A nanobody against a Votkovvirus acetyltransferase

Target, the acetyltransferase or one domain of it: MPNVIPFVREAILEDALVLAQNIRKLDKLEIKYSHNVTPVAALMSAFQTQNGKNYSIVDDDGYVYAMFGVSDCLQNKGYGVIWLLCSEELKKFPRRFYIESKYWLDVLQQDYEIIYNYVYEKNWLSLKWLQLCGFKPVKKVKVGTKNKNFILISRERKNTNV

Starting nanobody, numbered sequentially along the chain: QVQLQESGGGLVQAGDSLRLSCTTSGSTVSENTNGWFRQAPGEEREFGASINPDGNTDYADSVKGRFTISRDNAKNTVYLQMNSLKAEDTAVYYCAAVARTEEHDYLPRKYWGQGTQVTVSS

Predicted complex (target, then binder):
């Protein structure tokens, strides 16, 4: 009996179209308030970043549960800008998503001392998961043309010295 | 069963215009996100344009201002108007749809046409 178990692979451009059709409401609002662009435009922009590494969480039927990745911060060497945009269906796998998130954050962060981004303050699901994954809130700032509050979150790379 | 059929490709000269069509069966174009991608020989497939159910459009920078995506809901057809064509626009053009079907519990899935060749000579 095959289980329909989501898996991670490198992102491809058409994943953006699939995810955009069923993106979480709070993620859609976050995109609007931060950049005032469509979900498609936001997702496509990830493929145009410096040293971007992008991944999709998919199933065998071609559904896209989420897309995520990291790219260089242009202002600070050793910093990476992480991102995650989710479908509504990802909520069906909360425990697995938590475990896989910790693994993938370590993979994404391997070349960065700090990874960070700005999260819409009302995107409580993203803030909850990021805190569980070792992110700390740093400050609240006004972002975008609508002056909405965003939380700067950051994660330091784990110390590997004994 | 969702099926997409492209038409309108061909050989043109630089500066010419060409309109591609993508007719859909098995789903309603106005409920889909529809897009055009292209692939030149030896290159990876690249995004060209998309139109979502709300009518909002998105374009790659390389075609912005020259290409226009549109749809005719009565004909269940999506168009790509390509103006001011350049040699670097030479590629196989694929239409794509993200559609919901009962077979997949109405979760969105991607569907592709067969591709149509566009060749722009200088």

All structures and binding effects described here came from calculation, not from experiment.

Step 1. P108S, in the nanobody's CDR3, was predicted to bind far worse than the starting design. Pro108 had rested against the target's Gln21 and Tyr63, whereas the serine variant could not be placed reliably on the target. Proline offers a nonpolar ring and restricts the backbone, and this loop may have needed either property. The starting design remained the reference.

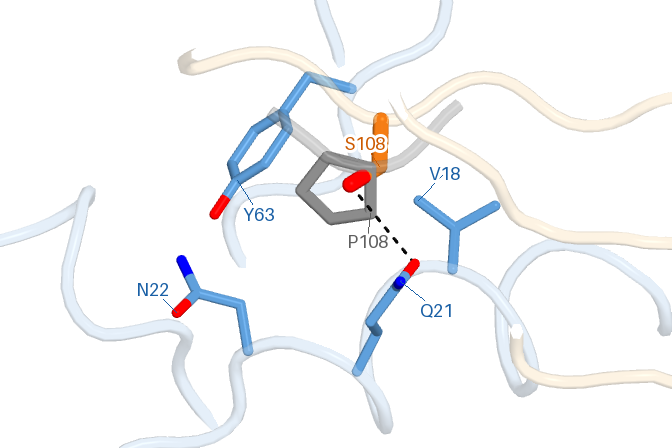
P108S beside target Val18, Gln21, Asn22 and Tyr63, with the old side chain in gray, the new one in orange and target residues in blue. Throughout, dashed lines are the polar contacts of just the one model drawn; the text counts only contacts that most of the models share.

Step 2. N56D, in CDR2, improved the modelled interface. Asn56 had only grazed Thr38 in a target loop, and aspartate settled against it. The two side chains are almost the same size, so the charge may have altered how this one sat, though no new polar bond appeared to explain the gain. This variant became the reference.

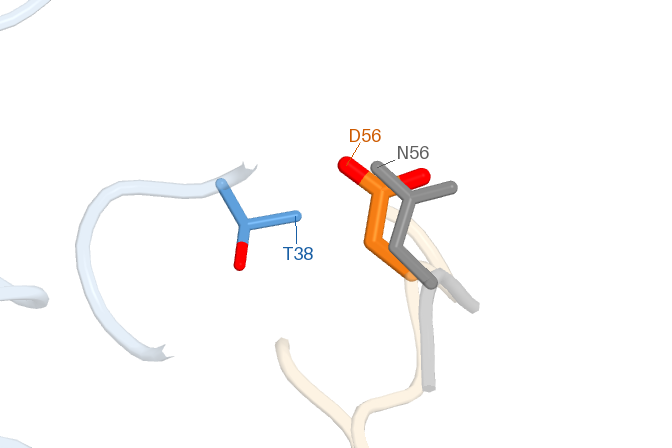
N56D next to target Thr38.

Step 3. P108S, now alongside Asp56, was strongly disfavored by the calculation. Proline's contacts with the target's Gln21 and Tyr63 again gave way to a complex with no dependable arrangement. The CDR2 change had evidently not made up for the loss, and Pro108 stayed.

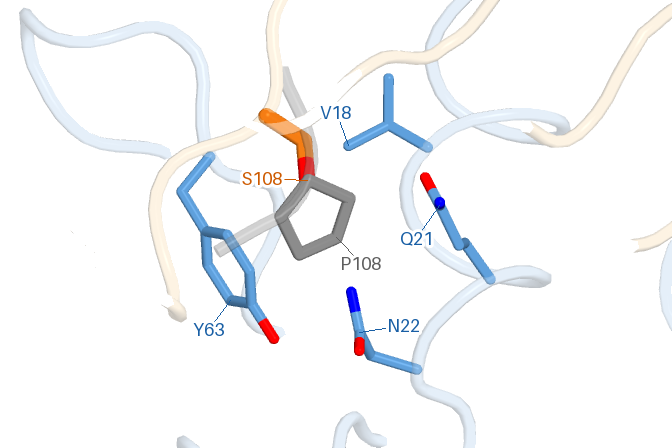
P108S with target Val18, Gln21, Asn22 and Tyr63.

Step 4. With L107K in CDR3, the nanobody was predicted to bind more weakly. Leu107 had lain against the target's Tyr63 and Glu89, and lysine kept only the tyrosine contact. The binder's Lys110 gained a salt bridge to target Asp15, but Lys107 formed none. It probably cost some packing while leaving its charge without a partner. The change was dropped.

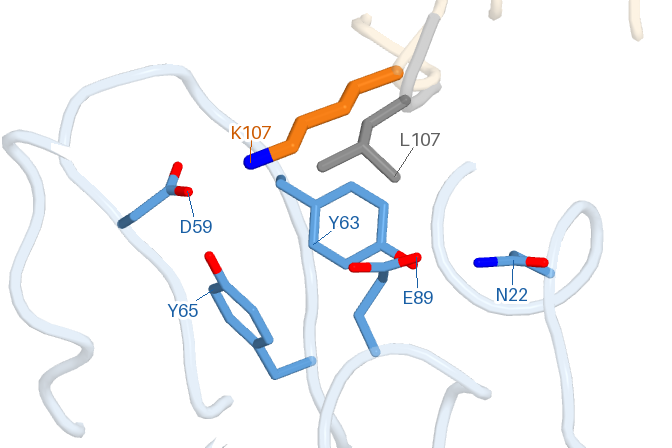
L107K among target Asn22, Asp59, Tyr63, Tyr65 and Glu89.

Step 5. K110V, further along CDR3, was favored by the calculation. Lys110 had formed a salt bridge with the target's Glu14, but also sat near the like charge of target Arg9. Valine lay against Glu14 and Val18 on the target helix. Relief from repulsion and a compact nonpolar contact apparently outweighed the lost ion pair. The new reference carried Asp56 and Val110.

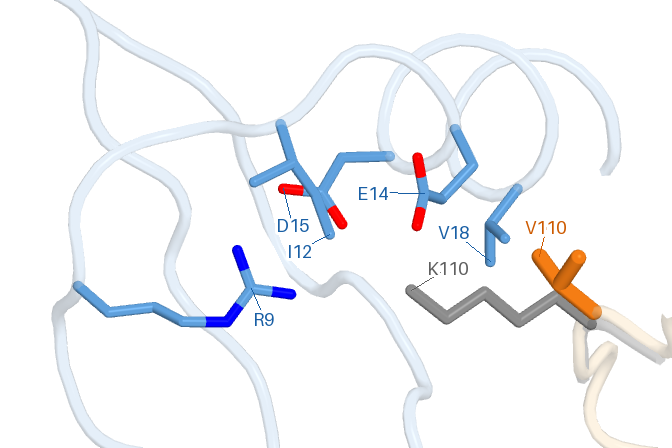
K110V with target Arg9, Ile12, Glu14, Asp15 and Val18.

Step 6. P108S on this background made the modelled interface deteriorate sharply. Pro108 had been seated on the target's Val18 and Tyr63. Serine only brushed those two, along with Gln21 and Gly62, and the binder's Thr33 in CDR1 lost its packing against Gln21. The small polar side chain seemed to gain nothing here in exchange for the ring, so the reference was kept.

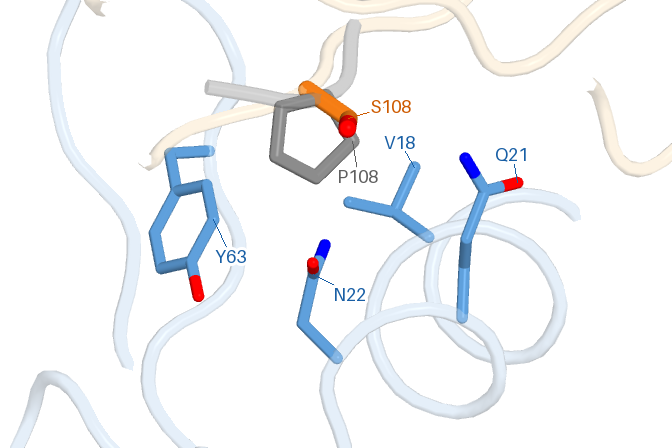
P108S near target Val18, Gln21, Asn22 and Tyr63.

Step 7. D58S, in CDR2, was predicted to bind much more weakly. Asp58 had hydrogen-bonded to the target's Thr38 and fitted against Thr38 and Val40. Serine preserved a hydrogen bond, but its packing moved to Val40 and Ala41. The binder's framework residue Phe37 also traded contact with target Glu14 for Met44. These modest shifts did not fully explain so large a loss, but suggested that a hydrogen bond alone was insufficient. Asp58 was retained.

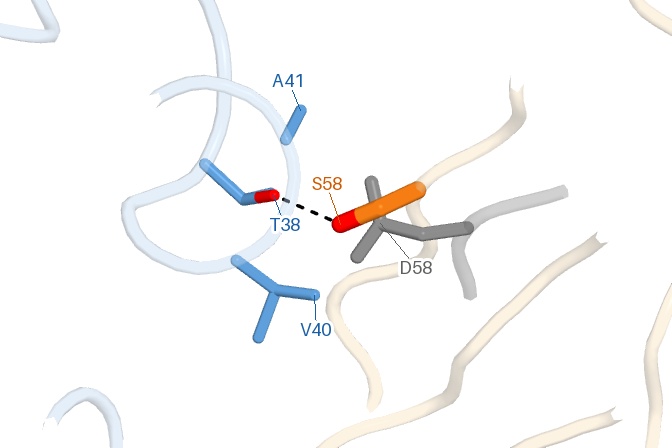
D58S beside target Thr38, Val40 and Ala41.

Step 8. D105G, in CDR3, left predicted binding essentially unchanged. Asp105 had been at the edge of contact with the target's Met1, and glycine made no lasting contact. Elsewhere, the binder's Arg109 gained a salt bridge to target Asp61, while its Phe37 lost touch with Glu14. The aspartate seemed to contribute little, and the change was not adopted.

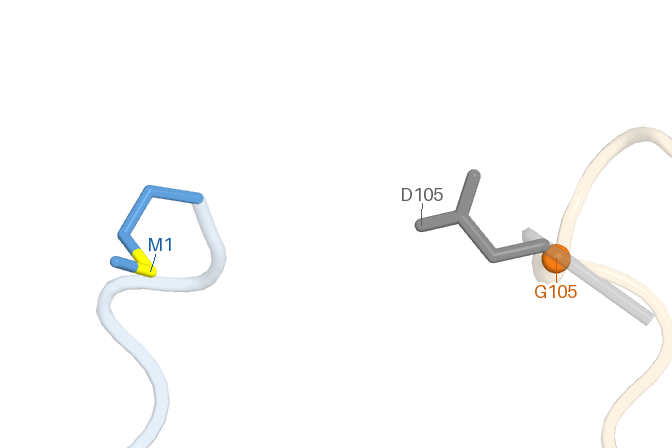
D105G near target Met1.

Step 9. L107K and P108S were made together, and the pair was predicted to bind more tightly. Leucine's contacts with the target's Tyr63 and Glu89 were replaced by lysine salt bridges to Asp59 and Asp61, with the Tyr63 contact preserved. Ser108 gave up proline's packing on Val18 and Tyr63 and hydrogen-bonded to target Asn22. In the binder, Arg109 came to rest on target Gly62, and Thr33 exchanged packing on Gln21 for a backbone hydrogen bond. Each change had been disfavored alone, which pointed to cooperation: removing proline may have freed the loop to bring lysine to the acidic pair. Both entered the reference.

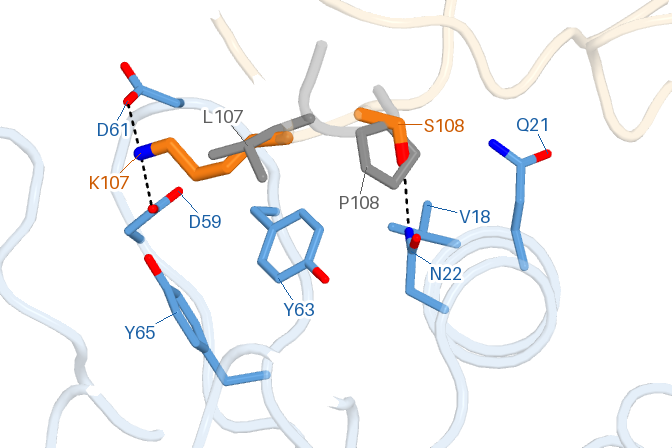
L107K and P108S with target Val18, Gln21, Asn22, Asp59, Asp61, Tyr63 and Tyr65.

Step 10. S50F and D56A, both in CDR2, were predicted to bind far worse in combination. Ser50 had only skimmed the target's Leu17 and Val40, while phenylalanine pressed on Val40. Alanine lost the faint contact that Asp56 had with Thr38 in this reference. The nanobody shifted on the target and gained a few contacts, including a hydrogen bond from its Trp112 to Glu14, but its Thr33 lost both Leu17 and the backbone bond to Gln21. The bulky ring may have displaced it, although the two effects could not be separated. Neither change was kept.

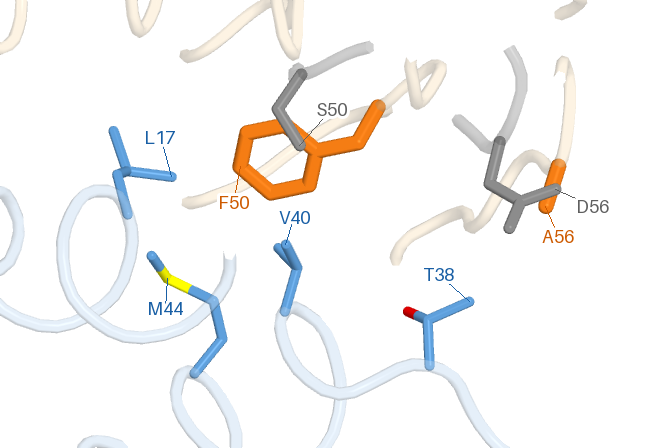
S50F and D56A with target Leu17, Thr38, Val40 and Met44.

Step 11. The calculation strongly disfavored D58Y combined with K107L. Tyrosine spread across the target's Val40, Ala41 and Met44 but lacked aspartate's hydrogen bond to Thr38. Leucine kept Tyr63 and forfeited both salt bridges. The binder's Asp56 moved closer to Thr38, and its Phe37 lost target Leu13. Extra nonpolar contact apparently could not replace the polar interactions, though neither change could be blamed individually. The reference stood.

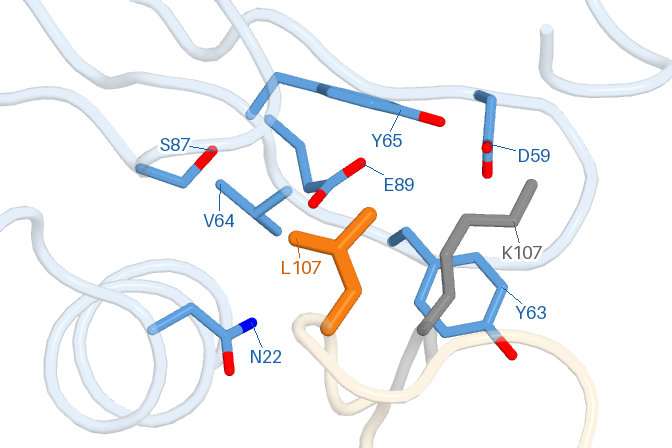
K107L, one of the two changes, among target Asn22, Asp59, Tyr63, Val64, Tyr65, Ser87 and Glu89.

Step 12. E102P, in CDR3, made no appreciable difference to the modelled interface. Neither glutamate nor proline held a contact with the target, although the binder's His104 gained a hydrogen bond to target Asp61. This part of the loop seemed to tolerate both a stiffer backbone and the loss of a charge. Glu102 was left in place.

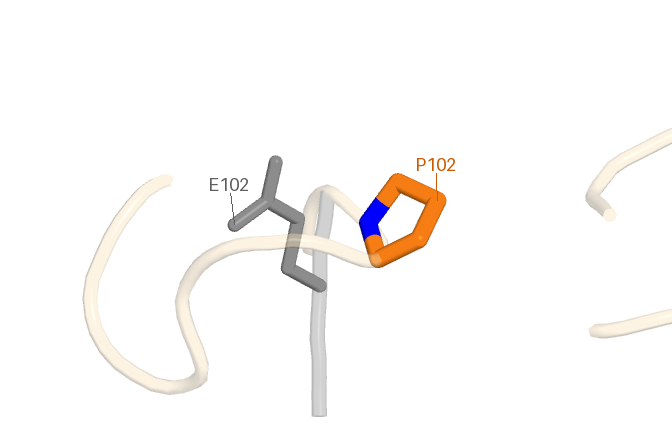
E102P, with no target residue near enough to be drawn.

Step 13. R109Y, also in CDR3, was predicted to bind much worse. Arg109 had lain against the target's Gly62, and with tyrosine no reliable complex emerged. That single contact hardly accounted for the loss. A flexible, positive side chain may have suited the neighboring acidic loop better than a rigid ring. The change was discarded.

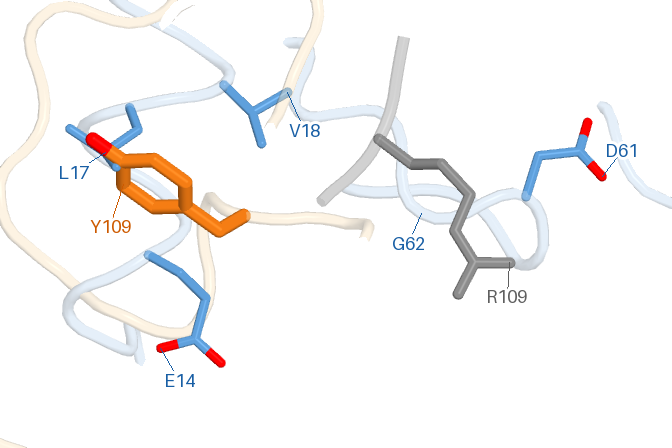
R109Y laid onto the earlier design's pose, with target Glu14, Leu17, Val18, Asp61 and Gly62.

Step 14. V98R, near the beginning of CDR3, was heavily disfavored by the calculation. Val98 had nestled against Leu17, Val18 and Gln21 of the target helix, with a backbone hydrogen bond to Gln21. The arginine variant could not be positioned with confidence. A long, charged side chain was probably hard to accommodate in this close, largely nonpolar site, and valine stayed.

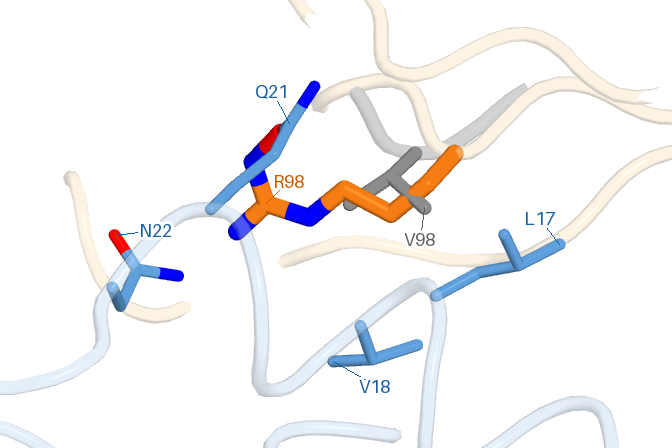
V98R against target Leu17, Val18, Gln21 and Asn22.

Step 15. With K107W, the modelled interface deteriorated greatly. Tryptophan lay against the target's Asp61 and Tyr63 but could not reproduce lysine's salt bridges to Asp59 and Asp61. The binder's Ser108 lost its bond to Asn22, Arg109 left Gly62 and Phe37 left Glu14, despite new contacts from Asp58 and Trp112. With serine at 108, the loop's arrangement seemed to depend on lysine more than on bulk. The change was rejected.

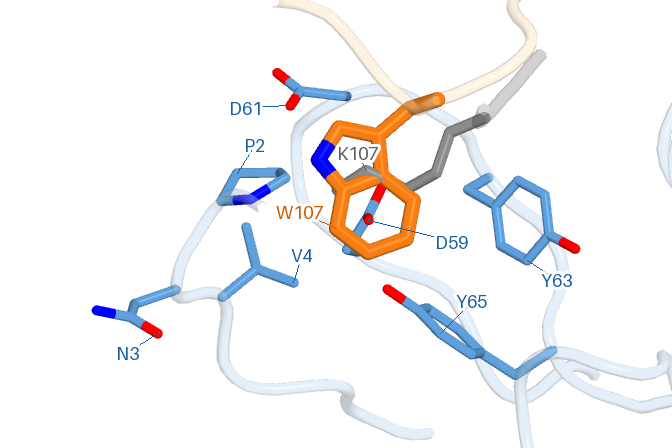
K107W with target Pro2, Asn3, Val4, Asp59, Asp61, Tyr63 and Tyr65.

The best design was the reference from step 9, carrying N56D, L107K, P108S and K110V. It was predicted to bind far better than the starting nanobody, and its interface was modelled with confidence.

Final sequence: QVQLQESGGGLVQAGDSLRLSCTTSGSTVSENTNGWFRQAPGEEREFGASINPDGDTDYADSVKGRFTISRDNAKNTVYLQMNSLKAEDTAVYYCAAVARTEEHDYKSRVYWGQGTQVTVSS

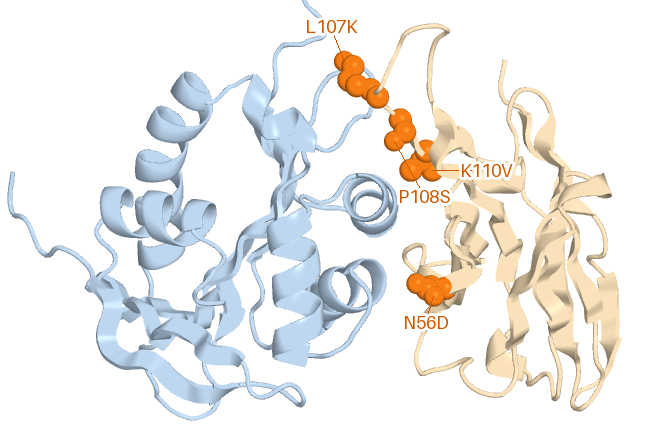
The whole final complex, with the target in pale blue, the nanobody in pale orange and the side chains that differ from the start as orange spheres.

Against this target, the predictions favored compact nonpolar side chains on the helix bearing Glu14, Leu17, Val18 and Gln21. The binder's Val98 and Val110 supplied these, with valine preferred to arginine at 98 and to lysine at 110. Its Thr33 hydrogen-bonded to Gln21, and its framework residues Phe37, Phe47 and Trp112 covered target Leu13, Glu14, Leu17 and Met44, although none of those four binder positions was varied.

At the target's acidic Asp59 and Asp61 loop, the calculation favored Lys107 together with Ser108, which bonded to target Asn22, and preferred arginine to tyrosine at binder position 109. Near target Thr38, it favored aspartate at binder positions 56 and 58, while positions 102 and 105 were indifferent to the changes tried. The predictions argued against introducing Lys107 or Ser108 alone, removing the charge at 107 once they were paired, or shrinking Asp58 to serine. Every variant with a new aromatic ring was also disfavored, though those at 50 and 58 were tested only alongside another change.